The target is peptide-methionine (R)-S-oxide reductase.

Target sequence: MAGINKSDEEWRAVLTKEQFRVLRQKGTEAPGTGEYDHHFANGVYTCAACDAPLYKSDTKFDSGCGWPAFFDAIPGAIKRNEDFSYGVIRTEIVCTNCGGHLGHVFKGESITAKYATHERHCVNSISLKFNQ

Starting nanobody, numbered sequentially along its chain: QVQLQESGGGLVQAGGSLRLSCAASGSTSGIDFMGWYRQAPGKEREFVAAIVDQTLIVYRDSVKGRFTISRDNAKNTVYLQMNSLKPEDTAVYYCAAQQRLGLRFSDYWGQGTQVTVSS

Every structure and binding outcome here comes from computation rather than experiment.

## Design 1: position 53

We change the binder's aspartate 53 to leucine. In the starting design, our initial reference, this CDR2 aspartate forms a salt bridge with target Lys56. Here the replacement raises predicted binding greatly, and the design becomes the reference.

Leu53 rests against target Gly43 and Lys56, and that lysine gains a hydrogen bond from binder Gln98 and packing from binder Phe105. Lysine has a long hydrocarbon stem, and covering it may be worth more here than pairing with its charge.

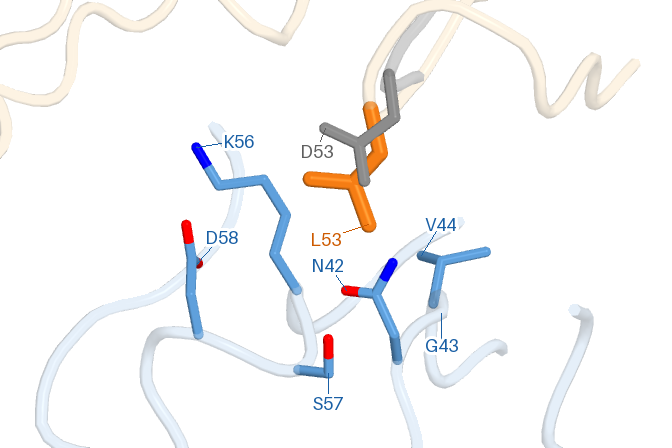
Aspartate 53 (gray) to leucine (orange), with target Asn42, Gly43, Val44, Lys56, Ser57 and Asp58 in blue. The close-ups each come from a single predicted structure, whose polar contacts are dashed; only those that persist from model to model count as bonds in the text.

## Design 2: position 33

In CDR1, we change phenylalanine 33 to tyrosine. The phenylalanine lies against target Ile74 and Pro75. The predicted consequence is roughly preserved binding, and the reference stays. Tyr33 touches the same residues, suggesting that the ring does the work and the hydroxyl adds little.

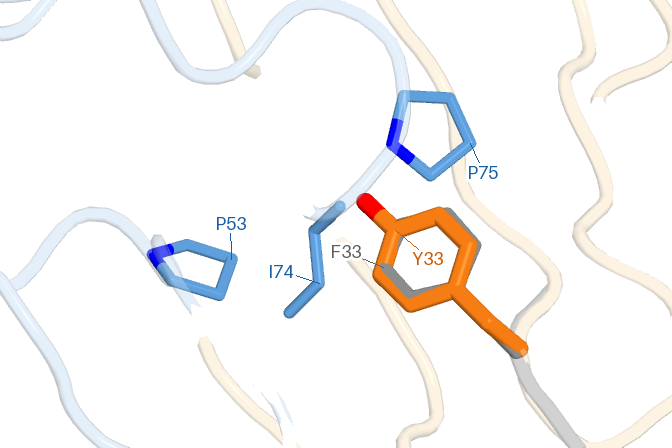
Phenylalanine 33 to tyrosine, beside target Pro53, Ile74 and Pro75.

## Design 3: position 32

Next door, we change aspartate 32 to tyrosine. The aspartate packs against target Lys56 and forms a salt bridge with it, while sitting near the like charge of target Asp58. Computed scoring places this design far below the reference. There is no reliable model of the complex, but losing the salt bridge and adding a bulky ring may outweigh any relief from repulsion.

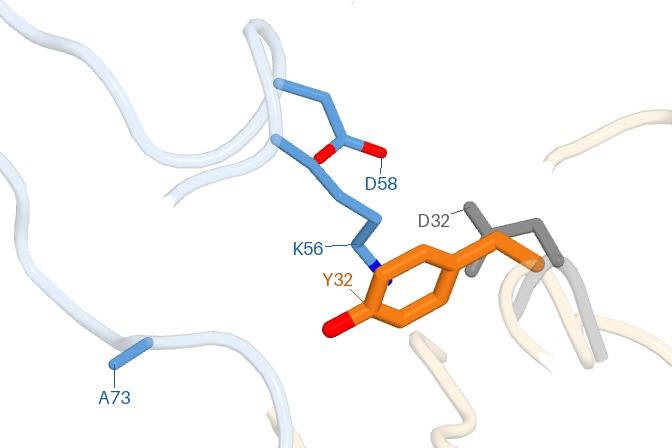
Aspartate 32 to tyrosine, overlaid on the earlier pose with target Lys56, Asp58 and Ala73.

## Design 4: position 33

We change phenylalanine 33 to threonine, at the CDR1 contact with target Ile74 and Pro75. Here the replacement lowers predicted binding sharply. The binder's placement becomes uncertain. A small polar side chain probably cannot cover this nonpolar patch as a ring does.

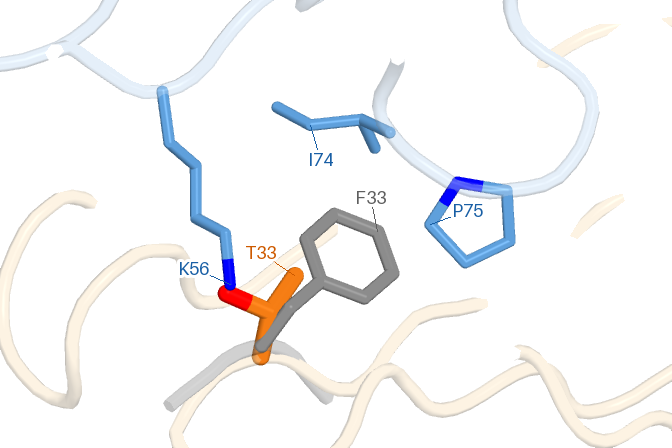
Phenylalanine 33 to threonine, near target Lys56, Ile74 and Pro75.

## Design 5: position 100

In CDR3, we change arginine 100 to lysine. The arginine lies against target Asp58 and forms a salt bridge with it. The predicted consequence is strengthened binding, so Lys100 joins Leu53 in the reference.

Lysine keeps both interactions, and the contacts therefore do not explain the gain. Its compact charged tip may simply fit more easily than arginine's broad guanidinium group.

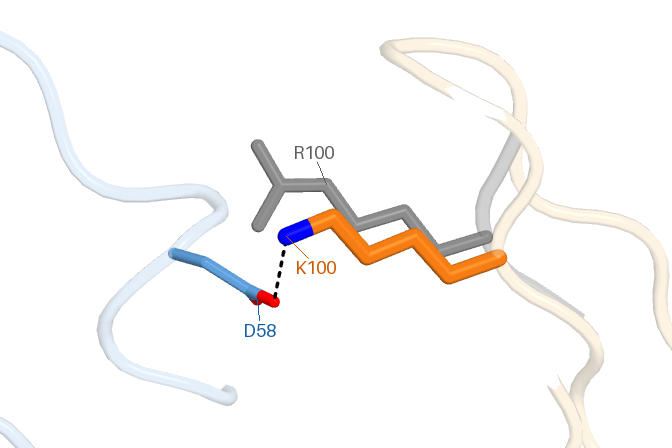
Arginine 100 to lysine, beside target Asp58.

## Design 6: position 33

With Lys100 in place, we again change phenylalanine 33 to tyrosine, where the ring meets target Ile74 and Pro75. Computed scoring puts the design about level with the reference, which keeps Phe33. Both contacts persist, so either ring seems acceptable in this background too.

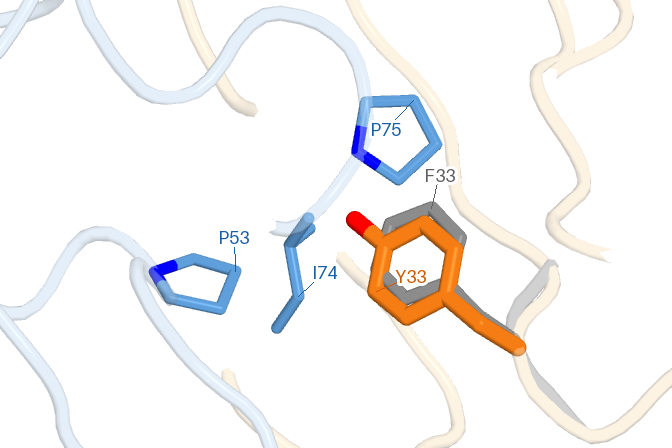
Phenylalanine 33 to tyrosine, with target Pro53, Ile74 and Pro75.

## Design 7: position 52

In CDR2, we change valine 52 to asparagine. The valine sits against target Val44 and Lys56. Here the replacement lowers predicted binding greatly. No dependable bound arrangement emerges. A plausible cause is that asparagine's amide must shed water to enter a largely nonpolar contact, with few hydrogen bonds on offer in return.

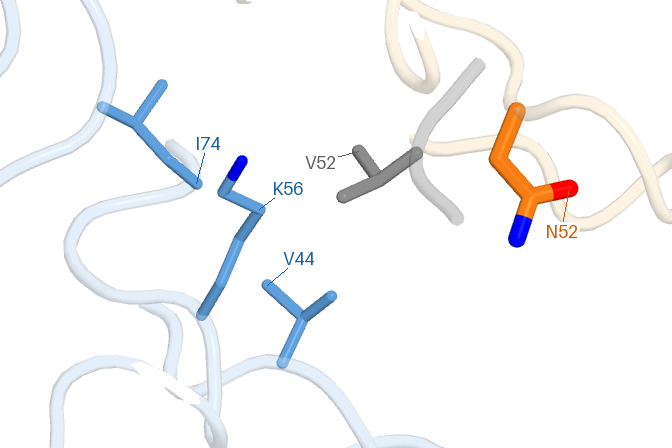
Valine 52 to asparagine, overlaid on the earlier pose with target Val44, Lys56 and Ile74.

## Design 8: position 98

We change glutamine 98 to lysine. This CDR3 glutamine hydrogen-bonds to target Lys56 and the backbone of target Ala73, and leans on target Pro75. The predicted consequence is much weaker binding. The model is too uncertain to assign new contacts. An amide can both donate and accept hydrogen bonds, whereas lysine only donates, and its charge may also repel target Lys56.

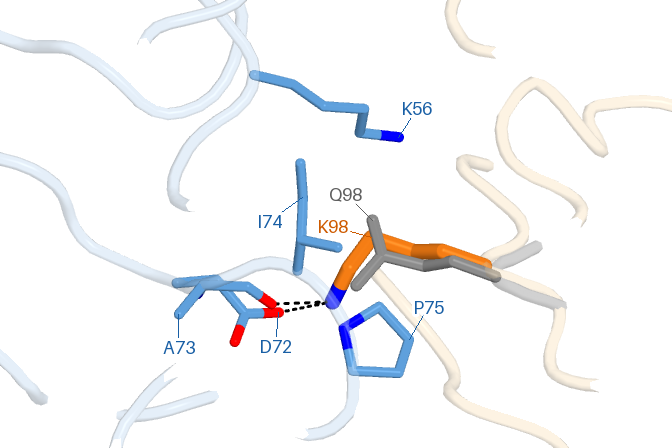
Glutamine 98 to lysine, among target Lys56, Asp72, Ala73, Ile74 and Pro75.

## Design 9: position 53

We change leucine 53 to glutamine, where CDR2 covers target Gly43 and Lys56. Computed scoring places the design below the reference. Gln53 only grazes target Gly43, Lys56, Ser57 and Asp58. Since leucine outperforms both aspartate and glutamine, this position appears to reward nonpolar packing, beyond the mere removal of a charge.

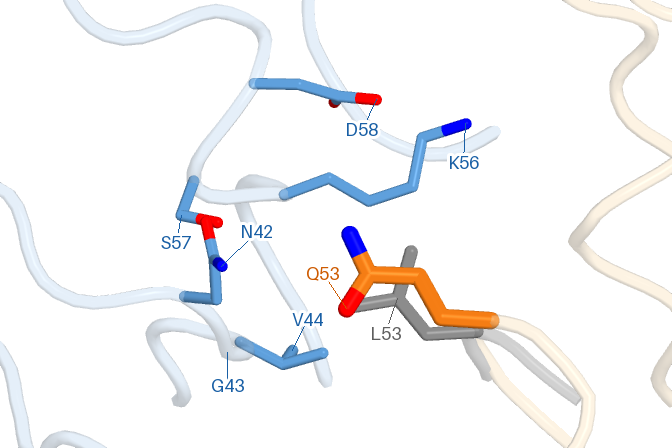
Leucine 53 to glutamine, near target Gly43, Lys56, Ser57 and Asp58.

## Design 10: position 33

We change phenylalanine 33 to valine, again at the contact with target Ile74 and Pro75. Here the replacement lowers predicted binding steeply.

Val33 loses both partners and touches target Lys56 instead. Binder Tyr37 gains packing against target Gly76, and binder Phe47 against target Asn97, without making up the loss. Valine and threonine both fare badly while tyrosine is tolerated, so the position probably needs the reach and flat face of a ring.

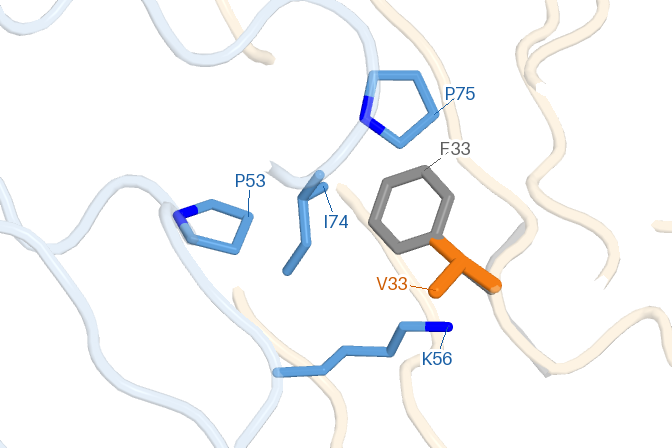
Phenylalanine 33 to valine, with target Pro53, Lys56, Ile74 and Pro75.

## Design 11: position 100

We change lysine 100 to histidine. The CDR3 lysine packs against target Asp58 and pairs with its charge. The predicted consequence is weakened binding. His100 still touches that aspartate, but a hydrogen bond takes the place of the salt bridge. Histidine is mostly uncharged at neutral pH, which likely makes it a poorer partner for a carboxylate.

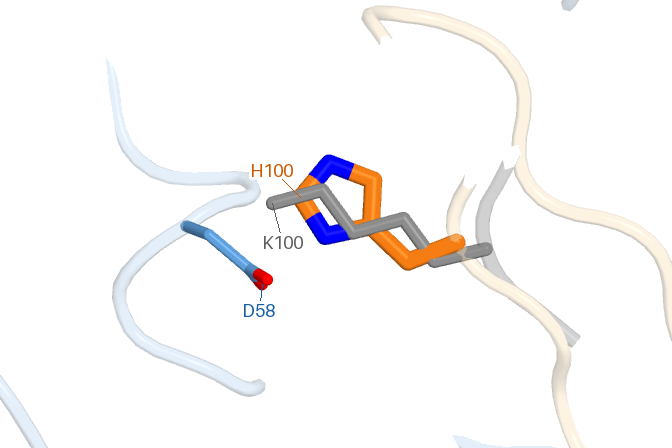
Lysine 100 to histidine, beside target Asp58.

## Design 12: position 107

Near the end of CDR3, we change aspartate 107 to lysine. The aspartate rests on target Pro75. Computed scoring ranks this design below the reference.

Lys107 keeps that contact and adds a salt bridge to target Asp72 and a hydrogen bond to the backbone of target Ala73. Elsewhere, binder Leu56 loses touch with target Gln132. These changes do not clearly explain the decline, and they show that extra polar contacts need not improve a design.

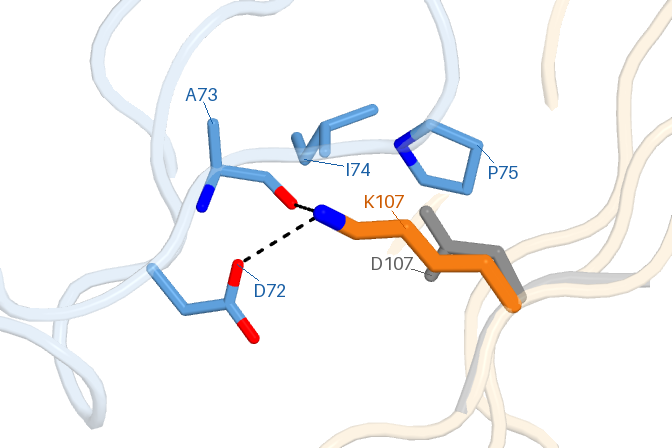
Aspartate 107 to lysine, with target Asp72, Ala73, Ile74 and Pro75.

## Design 13: position 98

We change glutamine 98 to phenylalanine, where the amide links target Lys56 and the Ala73 backbone beside Pro75. Here the replacement lowers predicted binding greatly. The binder cannot be placed with confidence. A phenyl ring can make neither hydrogen bond, and it may also crowd the site.

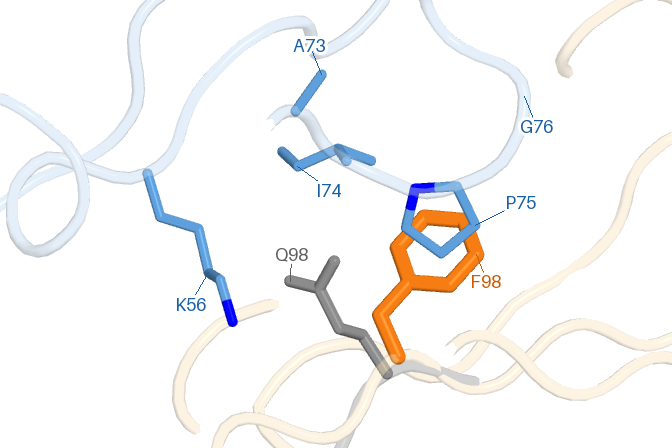
Glutamine 98 to phenylalanine, overlaid on the earlier pose with target Lys56, Ala73, Ile74, Pro75 and Gly76.

## Design 14: position 100

We change lysine 100 to glutamine, at the salt bridge with target Asp58. The predicted consequence is weaker binding. Gln100 still lies against the aspartate but has no charge to pair with it. Together with the histidine result, this suggests that positive charge matters here, although arginine indicates that shape counts too.

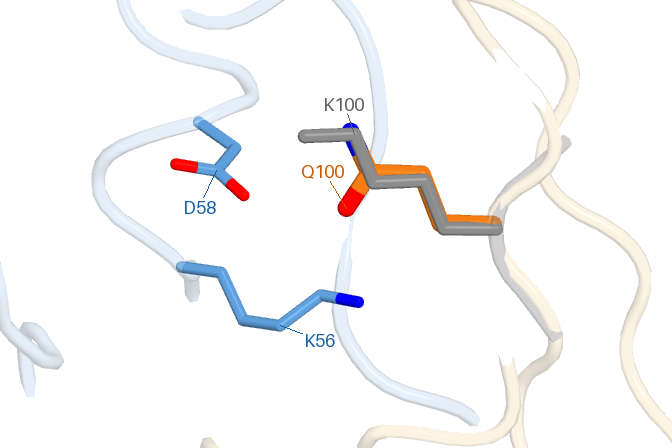
Lysine 100 to glutamine, next to target Asp58.

## Design 15: position 98

We change glutamine 98 to glutamate, a side chain of nearly the same shape. The glutamine hydrogen-bonds to target Lys56 and Ala73 and touches target Pro75. Computed scoring places the design below the reference.

Glu98 stays against the proline and forms a salt bridge with target Lys56. However, it loses the bond to the target's Ala73 backbone and brings negative charge close to target Asp72. These costs probably outweigh the new charge pair.

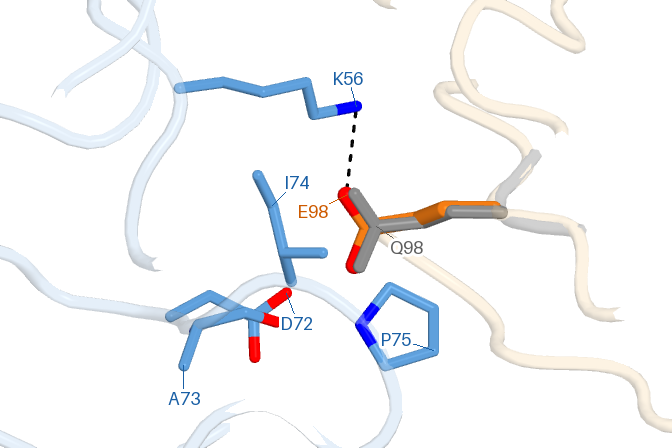
Glutamine 98 to glutamate, among target Lys56, Asp72, Ala73, Ile74 and Pro75.

## Design 16: position 56

In the binder's CDR2, we change leucine 56 to isoleucine. The leucine contacts target Val44, Asn131 and Gln132. Here the replacement raises predicted binding, and Ile56 is carried into the reference.

Isoleucine keeps those partners and also reaches target Gly43, while binder Val58 gains packing against target Thr46. The side chains are isomers, so the benefit likely comes from shape: branching nearer the backbone may fit better against the target strand that carries Val44 and Thr46.

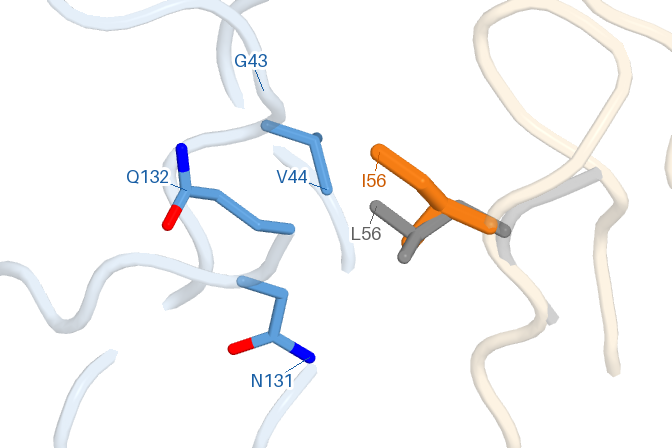
Leucine 56 to isoleucine, with target Gly43, Val44, Asn131 and Gln132.

## Design 17: position 98

We change glutamine 98 to leucine, at the CDR3 contact with target Lys56, Ala73 and Pro75. The predicted consequence is greatly weakened binding, with no trustworthy structure to inspect. Leucine is close to glutamine in size, so lost hydrogen bonding is a likelier cause than bulk. Lysine, phenylalanine and glutamate likewise lack the amide's pairing of donor and acceptor.

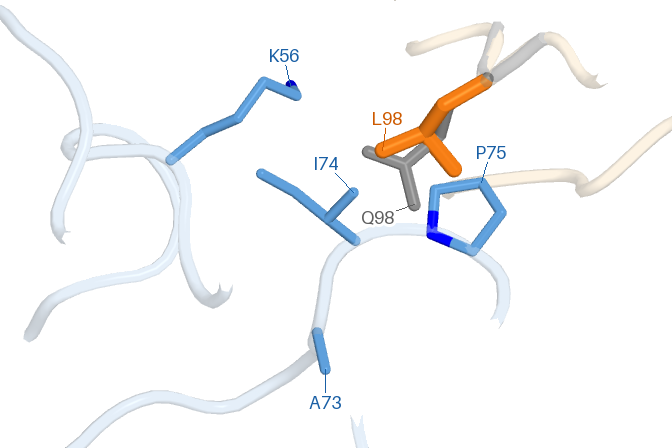
Glutamine 98 to leucine, near target Lys56, Ala73, Ile74 and Pro75.

## What the target asks of a binder

Design 16 ranks best overall, with predicted binding far above the start and a confidently modelled interface. It carries aspartate 53 to leucine, leucine 56 to isoleucine and arginine 100 to lysine.

Final sequence: QVQLQESGGGLVQAGGSLRLSCAASGSTSGIDFMGWYRQAPGKEREFVAAIVLQTIIVYRDSVKGRFTISRDNAKNTVYLQMNSLKPEDTAVYYCAAQQKLGLRFSDYWGQGTQVTVSS

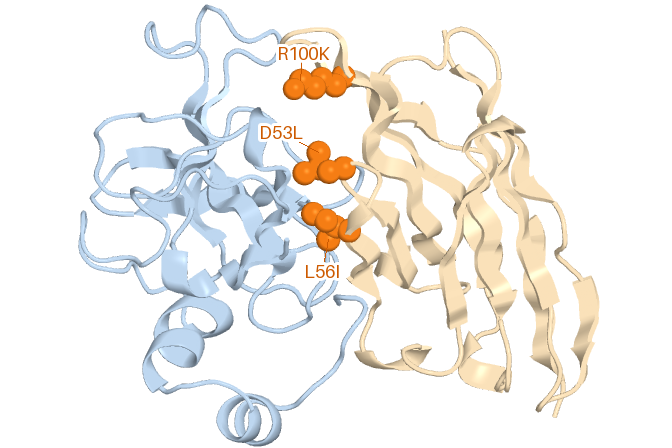
The whole final complex, with the target pale blue, the binder pale orange and the side chains that differ from the start as orange spheres.

The predictions favor a nonpolar CDR2 face, with Val52, Leu53 and Ile56 covering the target around Gly43, Val44 and Lys56. They also favor an aromatic ring at binder position 33, either phenylalanine or tyrosine, over target Ile74 and Pro75. Binder Tyr37, Asp107 and Trp109 gather around the same proline in the model, and binder Phe105 lies against target Lys56, Asp58, Thr59 and Phe71. Among these supporting residues only Asp107 is varied, so the importance of the others is untested.

The preferred polar contacts are specific: binder Asp32 pairs with target Lys56, binder Lys100 pairs with target Asp58, and the amide of binder Gln98 bridges target Lys56 and the Ala73 backbone.

On the binder, the predictions argue against the polar side chains tried at 52 and 53, small ones at 33, tyrosine at 32, neutral ones at 100, lysine at 107, and charged or purely nonpolar ones at 98.